Side-chain choices in a minibinder against a DUF86 domain-containing protein

Our starting design is a helical minibinder of 94 residues, modelled against a largely helical face of a bacterial DUF86 domain-containing protein.

Target sequence: MKPGPDADRVYLAHMLECIARIDEYVEGDEGKFRSSRLIQDAVIRNLQTLAESSQRLSEVIKAGESQVPWRAISGFRNILVHDYLGVDVDSVWQVVKRELPPLQAALARMRGEKQGTTVGQK

Starting binder sequence: GVSAEEFREEIRRIAREHRDDPEKALDAVLDYAHEKYGMSLYSLFQQLIDNFEDVSEEVRELLRDPENFFSFLLGPKGSPAKRALAEFMRRLAQ

In silico complex, binder last:
């Protein structure tokens, strides 16, 4: 997909879908998340996909939400799940609980900018 | 504006409350900073680096690099970097 506003719309929707899937899997239930390797793996997979999509967003649209740590978020693609000592699930839960809600709000704002700027209507 | 003195005092108090469990201490610090100041995890660790001298240079370098930050934070608890982070929390509790 070529860079530009159309691609940005697709990747924003993709990222929001990843967050929605994570929310669906955990349902705000820390105990459910901690007790299920299946849910943990699904959450981690969606975080990695989220990060891949964020790297395809244009720098222009990212500049509109500069408080988002875009470079750090792209690092979710590097979550290592390969060995027995793999992933700190406590820290994954902190990402789900603390990072995803403000990111979701930022992504929604970025998508909503296409609803037009009715502020200028008089 | 967050007062640096208030931030340092609160972080040390939380670390002392959990001095026997540095991993819980870190989790509690993360919760506090998010609830009190609205900080992202990345922003919190930058504040920790800036406000506390107890951070080793190797951990400081890992936390400063945004592209490595979550790879480090989400890595295994037994890793050398994660053990250094636990030691930092222990020193804060002193």
């Amino acid at each position: 997909m070529k860079p530009g506003p159309d691609a940005d719309r697709v990747y924003l929707a993709h990222m929001l879908e990843c967050i929605a899937r994570i929310d669906e899997y955990v349902e705000g239930d820390e105990g459910k998340f901690r007790s299920s390797r299946l849910i943990q793996d699904a959450v981690i997979r969606n975080l990695q996909t989220l990060a891949e999509s964020s790297q395809r967003l244009s720098e222009v649209i990212k500049a509109g939400e500069s408080q988002v740590p875009w470079r750090a978020i792209s690092g979710f693609r590097n979550i290592l799940v390969h060995d027995y000592l793999g992933v700190d699930v406590d820290s994954v839960w902190q990402v789900v609980k603390r990072e995803l809600p403000p990111l979701q709000a930022a992504l929604a704002r970025m998508r909503g900018e296409k609803q037009g700027t009715t502020v200028g209507q008089k | 504006g967050v007062s640096a003195e208030e931030f340092r005092e609160e972080i040390r108090r939380i670390a002392r409350e959990h001095r026997d469990d540095p991993e819980k201490a870190l989790d509690a610090v993360l919760d506090y900073a998010h609830e009190k100041y609205g900080m992202s995890l990345y922003s919190l660790f930058q504040q920790l680096i800036d406000n506390f001298e107890d951070v080793s240079e190797e951990v400081r370098e890992l936390l400063r690099d945004p592209e490595n930050f979550f790879s480090f934070l989400l890595g295994p608890k037994g890793s050398p970097a994660k053990r250094a982070l636990a030691e930092f929390m222990r020193r804060l509790a002193q």

At the centre, the binder's Leu41, Phe70 and Leu74 cover a mostly nonpolar patch that includes the target's Ala72, Phe76, Ile79, Val92 and Val95. Salt bridges flank it: binder Asp31 pairs with target Lys97 and Arg98, while binder Lys77 and Lys82 pair with target Asp90 and Asp88, respectively.

All the structures here are computed, and each outcome is a prediction drawn from the modelled interface, with nothing measured. Each candidate adds mutations to the template, the best binder so far, which at first is the starting design.

1. What is your best estimate: does Asp27→Pro/Leu73→Lys strengthen, weaken or preserve binding? Prediction: it weakens binding greatly. In the template, Asp27 just grazes target Gln94, and Leu73 makes a backbone hydrogen bond with target Ser91. The candidate cannot be placed reliably on the target, so we have no new contacts to read. Proline may disrupt helix 2, and lysine may bring a charge too near the nonpolar patch, but we cannot separate the two effects.

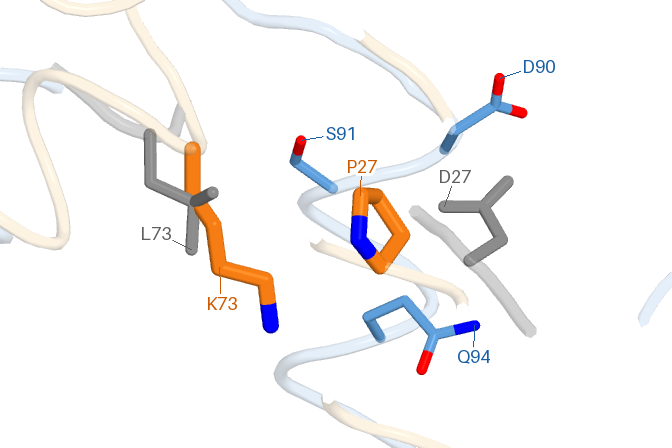
Leu73→Lys and Asp27→Pro near target Asp90, Ser91 and Gln94, with old side chains in gray, new ones in orange and target residues in blue. These views use one predicted model apiece and draw its polar contacts as dashes; the text counts only contacts that most of the models share.

2. Relative to the template, would you expect His34→Trp/Tyr42→Ser to bind more tightly or more loosely? Prediction: much more loosely. His34 normally rests against target Arg98, and Tyr42 against target Pro69 and Ala72. With both changed, no dependable binding arrangement emerges. Serine is probably too small to cover what the tyrosine ring covers, and tryptophan may crowd its neighbours; either could be responsible.

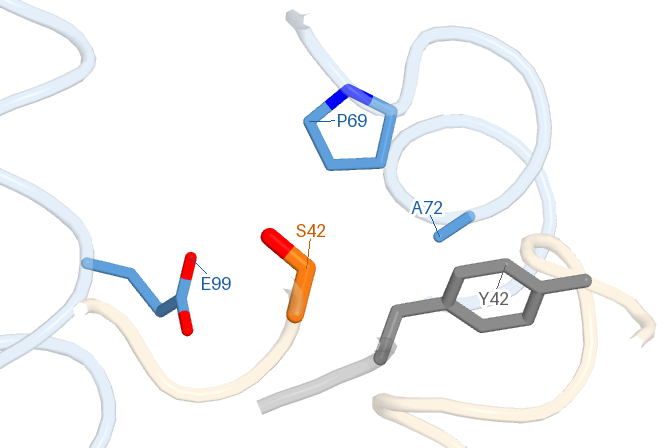
Tyr42→Ser beside target Pro69, Ala72 and Glu99.

3. Is Ser71→Val/Pro76→Asn likely to make the binder less effective? Prediction: yes, far less effective. Ser71 lightly brushes target Gly75 and Asn78, while Pro76, in a binder loop, lies against target Leu85 and Gly86. Where the candidate sits is uncertain. Losing proline may loosen the loop, and branched valine may fit poorly in helix 5, though neither mutation is tested alone.

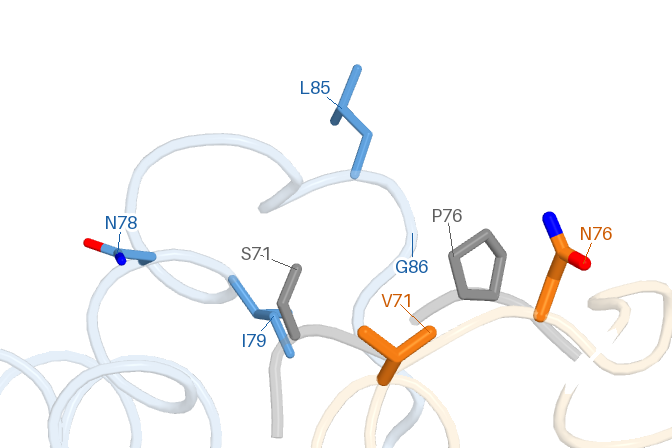
Pro76→Asn and Ser71→Val with target Asn78, Ile79, Leu85 and Gly86.

4. Would you estimate that Phe70→Trp strengthens, weakens or preserves binding? Prediction: it weakens binding. Phe70 nestles among target Ala72, Ile73, Phe76, Val95 and Glu99. Tryptophan keeps most of these and adds a hydrogen bond to the backbone of Ala72, but gives up Ile73. Elsewhere, binder Leu30, Leu41 and Tyr42 lose touch with target Gln94, Val95 and Pro69, respectively. The larger ring seems to shift the binder, at a cost the new hydrogen bond does not repay.

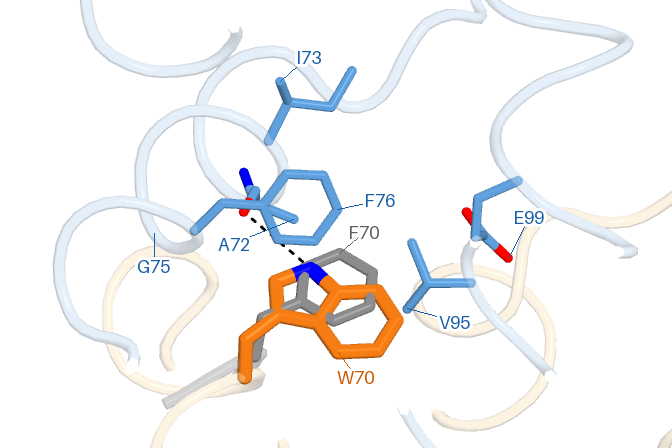
Phe70→Trp among target Ala72, Ile73, Phe76, Val95 and Glu99.

5. Should Lys77→Tyr give a tighter or a looser binder than the template? Prediction: a far looser one. From its loop, Lys77 lies along target Asp88 and forms a salt bridge with target Asp90. The tyrosine candidate finds no convincing position. A neutral ring cannot replace that charge pairing, which plausibly matters beside such an acidic stretch of the target.

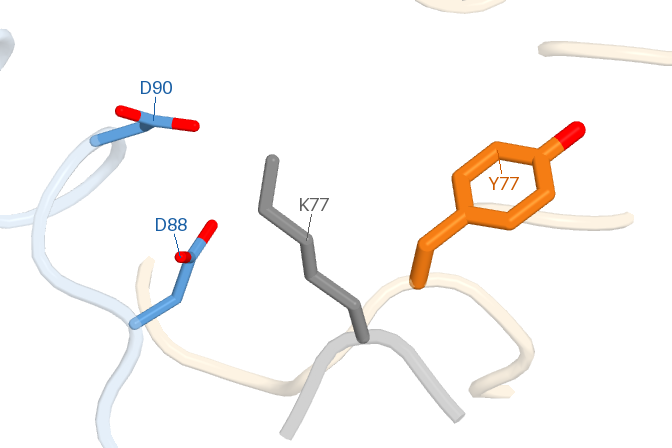
Lys77→Tyr beside target Asp88 and Asp90.

6. Do you expect Lys77→Ser to render the binder less effective? Prediction: yes, by a wide margin. Again, the lysine's contacts with target Asp88 and Asp90 give way to an unreliable model of the complex. Since a small polar residue fails just as a large aromatic one does, bulk is an unlikely explanation. The common factor appears to be loss of the long, positively charged side chain.

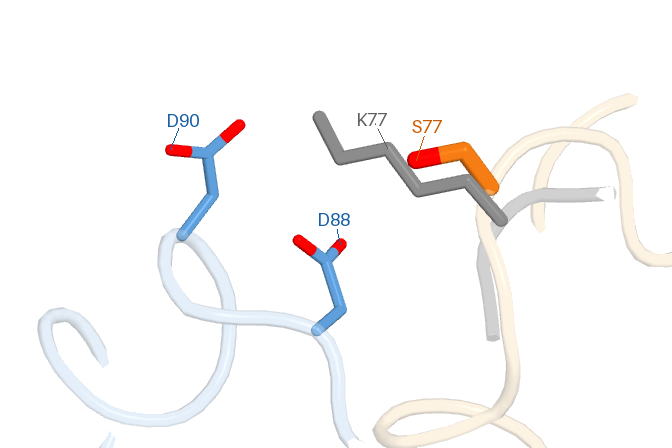
Lys77→Ser beside target Asp88 and Asp90.

7. By your estimate, is binding strengthened, weakened or preserved by Phe70→Arg? Prediction: severely weakened. The phenyl ring that meets target Phe76 and Val95 is gone, and the model cannot settle on a placement. Arginine's charged tip needs water or polar partners, so burying it on this mostly nonpolar surface is probably costly, even with target Glu99 nearby.

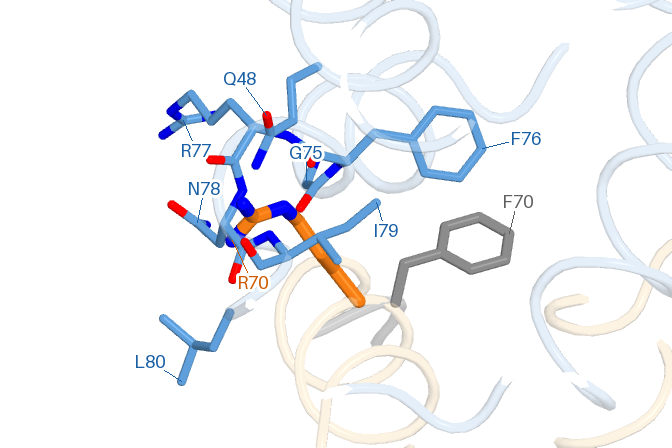
Phe70→Arg, overlaid on the template's pose, with target residues including Gly75, Phe76, Arg77 and Ile79.

8. Compared with the template, is His34→Ser likely to bind more tightly or more loosely? Prediction: neither; affinity is about the same. Serine touches target Arg98 as histidine does, although binder Pro76 slips away from target Gly86. The histidine ring therefore looks dispensable. With no gain, the template keeps His34.

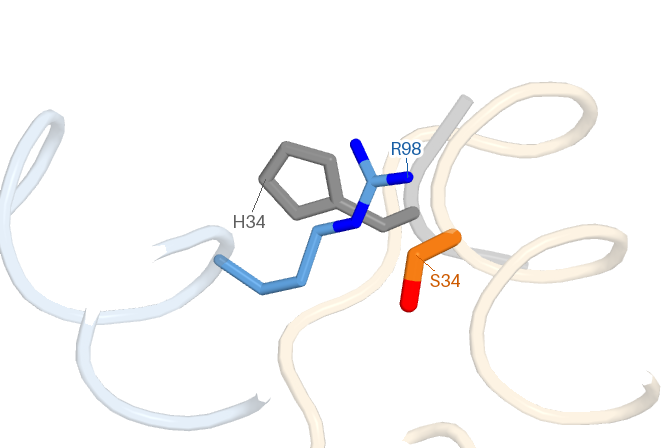
His34→Ser next to target Arg98.

9. Would Phe70→Val be expected to leave the binder less effective? Prediction: yes, much less effective. Phenylalanine spans the space from target Ala72 to Val95, whereas the valine candidate has no trustworthy bound structure. Valine is nonpolar too, so that property alone seems insufficient. Its short, branched side chain probably cannot fill the space.

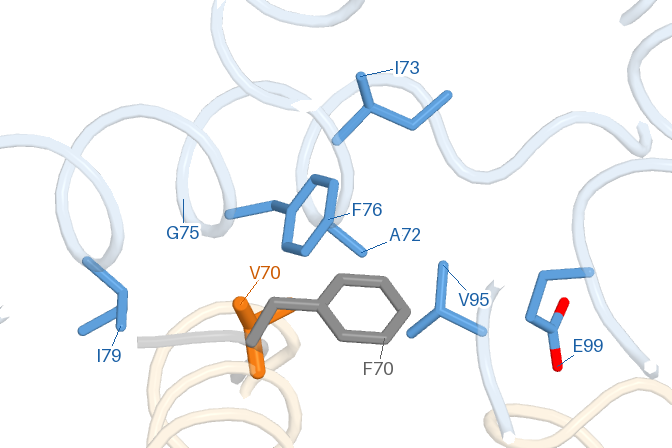
Phe70→Val among target Ala72, Ile73, Phe76, Ile79 and Val95.

10. What would you estimate for Leu73→Phe: stronger, weaker or unchanged binding? Prediction: stronger. Leucine offers only its backbone hydrogen bond with target Ser91. Phenylalanine retains that bond and also lays its ring against target Ser91, Gln94 and Val95. The broad, flat side chain apparently covers helix surface that leucine leaves unused. This candidate becomes the template, and Phe73 is carried forward.

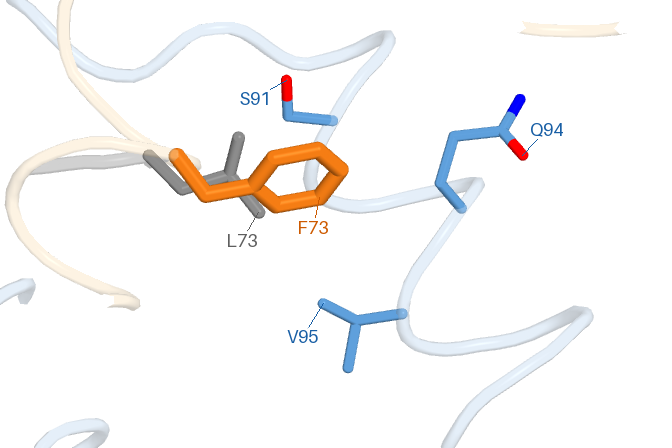
Leu73→Phe with target Ser91, Gln94 and Val95.

11. Against this new template, should Leu30→Ala/Lys82→Tyr be tighter or looser? Prediction: far looser. Leu30 now leans on target Gln94 and Arg98, and Lys82 makes both a salt bridge with target Asp88 and a hydrogen bond to target Ser91. The candidate's placement is too doubtful to interpret. Alanine presumably sacrifices packing and tyrosine a charge pair, but their shares of the loss are unknown.

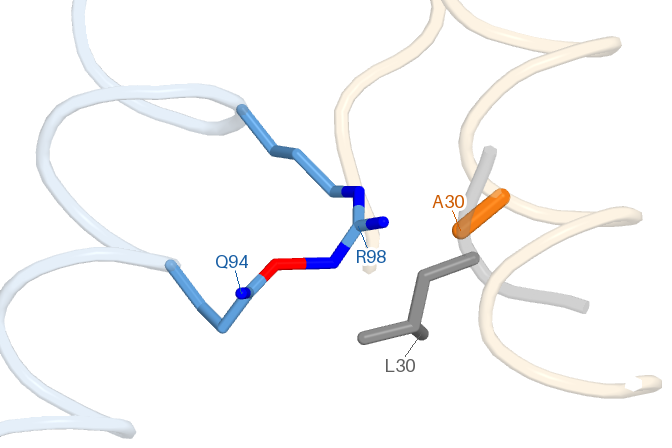
Leu30→Ala beside target Gln94 and Arg98.

12. Is Glu67→Ala likely to make the binder less effective? Prediction: no, about equally effective. In this template, Glu67 lies against target Arg71 and forms a salt bridge with it. Alanine keeps the contact without the bridge. Perhaps this charge pair is exposed enough that water largely offsets its value. The template is unchanged and retains Glu67.

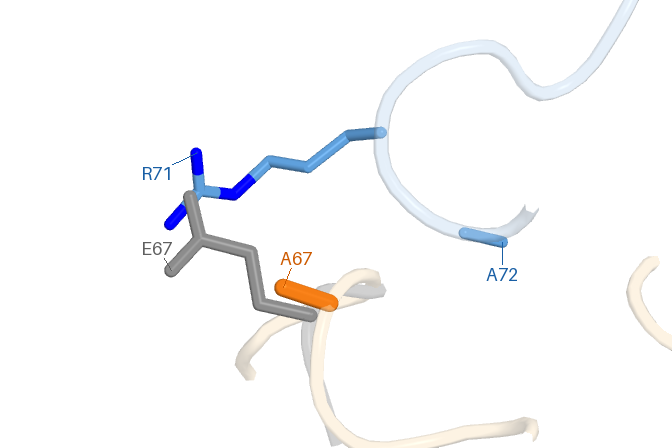
Glu67→Ala beside target Arg71 and Ala72.

13. Does Glu35→Leu/Leu41→Ile, in your estimation, strengthen, weaken or preserve binding? Prediction: it strengthens binding. Binder position 35 has no consistent contact with the target before or after. Ile41 keeps leucine's contacts with target Gln94, Val95 and Arg98 and its backbone hydrogen bond to target Glu99, and now also presses against that glutamate. Binder Ser40 gains contact with Glu99 too, and binder Tyr42 adds a backbone hydrogen bond to it. This suggests that the start of helix 3 seats better, although an indirect contribution from Leu35 cannot be excluded. Both mutations enter the template.

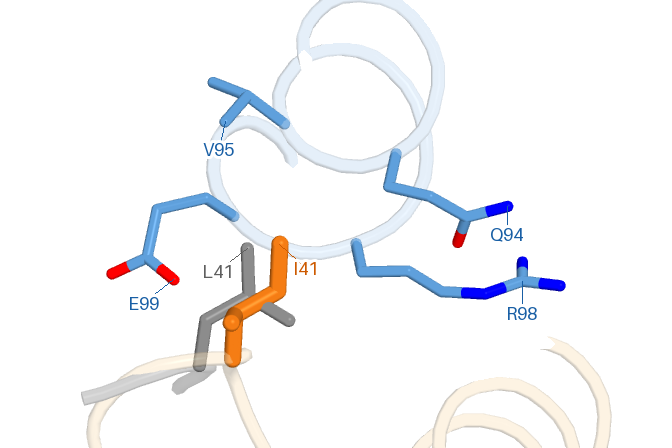
Leu41→Ile with target Gln94, Val95, Arg98 and Glu99.

14. Would you expect Asp27→Gly/Lys82→Glu to bind more tightly or more loosely than the updated template? Prediction: much more loosely. Here Asp27 hydrogen-bonds to target Gln94, while Lys82 holds target Asp88 and Ser91. No credible complex is found after the change. Glutamate would face Asp88 with a like charge, and glycine would drop a hydrogen bond and might destabilize helix 2, so both may contribute.

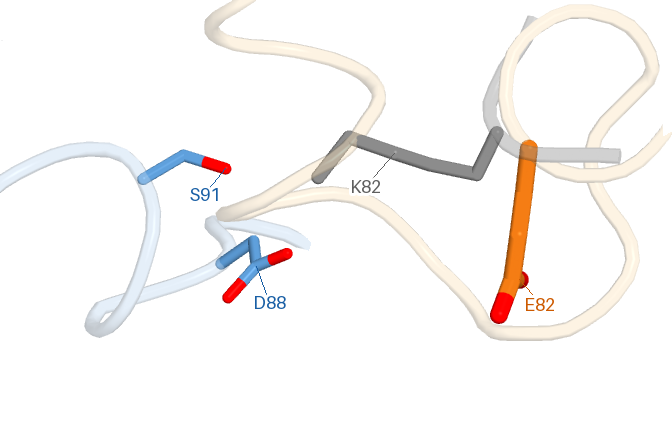
Lys82→Glu, overlaid on the template's pose, near target Asp88 and Ser91.

15. Should Asp27→Thr/Pro66→Tyr render the binder less effective? Prediction: yes, far less effective. Thr27 only skims target Gln94, where aspartate makes a hydrogen bond. Pro66 fits against target Arg71 and Ala72, but tyrosine reaches only Arg71, and binder Asp65 loses its salt bridge to that arginine. The interface seems to fray in separate places, so we cannot blame one mutation.

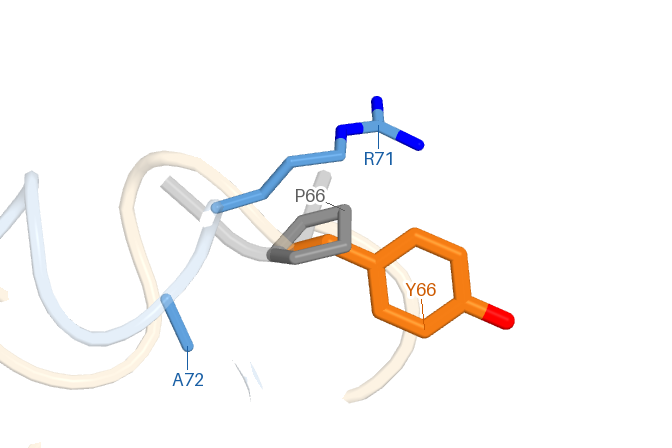
Pro66→Tyr beside target Arg71 and Ala72.

16. What is your estimate for Pro66→Leu: is binding strengthened, weakened or preserved? Prediction: greatly weakened. Proline's fit against target Arg71 and Ala72 is replaced by a complex too uncertain to read. This mutation comes alone, so position 66 evidently matters in itself. A compact, rigid ring may be needed to shape the start of helix 5, which would also fit the tyrosine result.

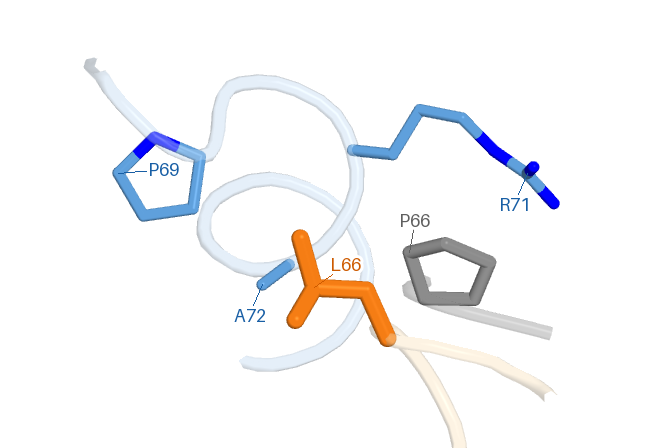
Pro66→Leu with target Pro69, Arg71 and Ala72.

17. Is Gly75→Arg likely to be a tighter or a looser binder than the template? Prediction: a much looser one. Gly75 makes only glancing contact with target Gly86 and Asp88, and the arginine candidate cannot be positioned with any certainty. Contacts alone do not explain so large a loss. The binder's loop may need glycine's backbone freedom, or may lack room for a long side chain.

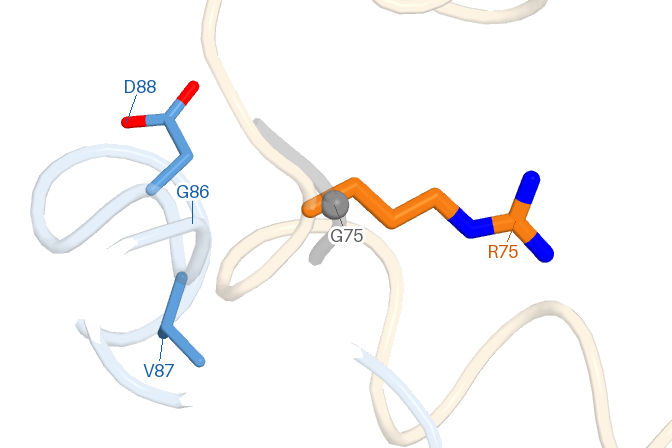
Gly75→Arg, overlaid on the template's pose, near target Gly86, Val87 and Asp88.

18. Do you expect Phe70→Ile to make the binder less effective? Prediction: yes, much less effective. Isoleucine keeps target Ala72 and Phe76 and picks up target Gly75, but no longer reaches Val95 or Glu99. Binder Ser40, Ile41 and Tyr42 lose packing with target Glu99, Arg98 and Pro69, respectively. There are gains as well: binder Glu67 meets target Ser74 and forms a salt bridge with target Arg77, and binder Gly75 forms a backbone hydrogen bond with target Asp88. Without the ring, the binder seems to tilt away from Glu99, and the new contacts do not compensate.

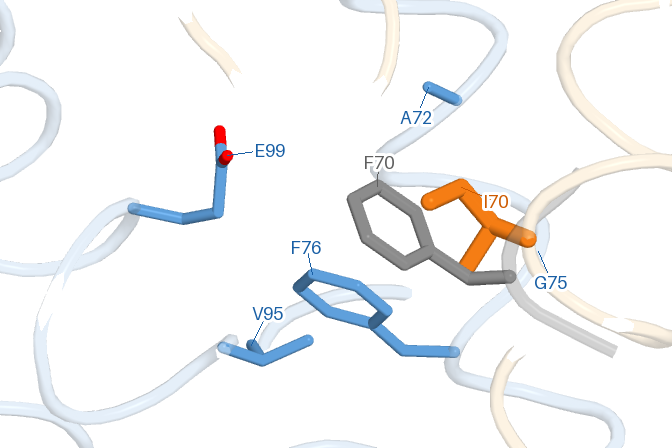
Phe70→Ile among target Ala72, Gly75, Phe76, Val95 and Glu99.

The best design overall is candidate 13, which carries Glu35→Leu/Leu41→Ile/Leu73→Phe. It is predicted to bind far better than the starting design, and its interface is modelled with confidence.

Final binder sequence: GVSAEEFREEIRRIAREHRDDPEKALDAVLDYAHLKYGMSIYSLFQQLIDNFEDVSEEVRELLRDPENFFSFFLGPKGSPAKRALAEFMRRLAQ

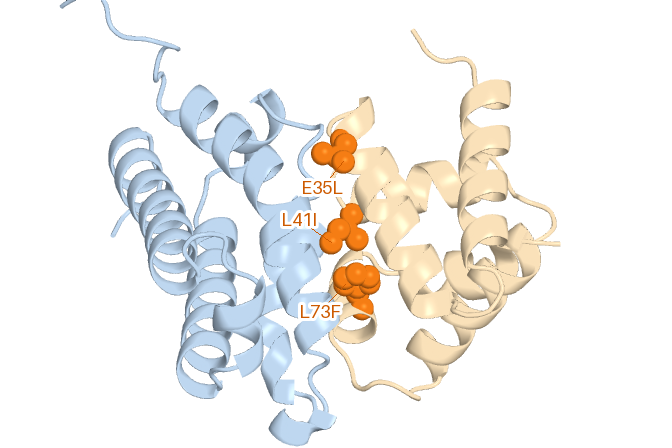
The whole final complex, with the target in pale blue, the binder in pale orange and the changed side chains Leu35, Ile41 and Phe73 as orange spheres.

So what does this target want from a binder? The predictions favor a closely fitted nonpolar centre. Binder position 70 prefers phenylalanine, spanning target Ala72, Phe76 and Val95, over the larger, branched and charged alternatives tried. A second phenylalanine at 73 covers target Ser91, Gln94 and Val95, while binder Leu74, never varied, meets target Ile79 and Val92. Isoleucine at 41, tested only together with Leu35, accompanies a closer fit around target Glu99.

Around that centre, the predictions favor positive charge facing target Asp88 and Asp90, clearly at binder Lys77 and probably at Lys82, which is changed only in paired mutations. The best design also keeps Asp31 opposite target Lys97 and Arg98, although that pairing is untested. Binder Pro66 and Gly75 are best left compact, whereas His34 tolerates serine and Glu67 tolerates alanine. The changes to avoid, by these predictions, are reshaping Phe70, removing the lysines that face the acidic stretch, and putting bulky side chains at positions 66 and 75.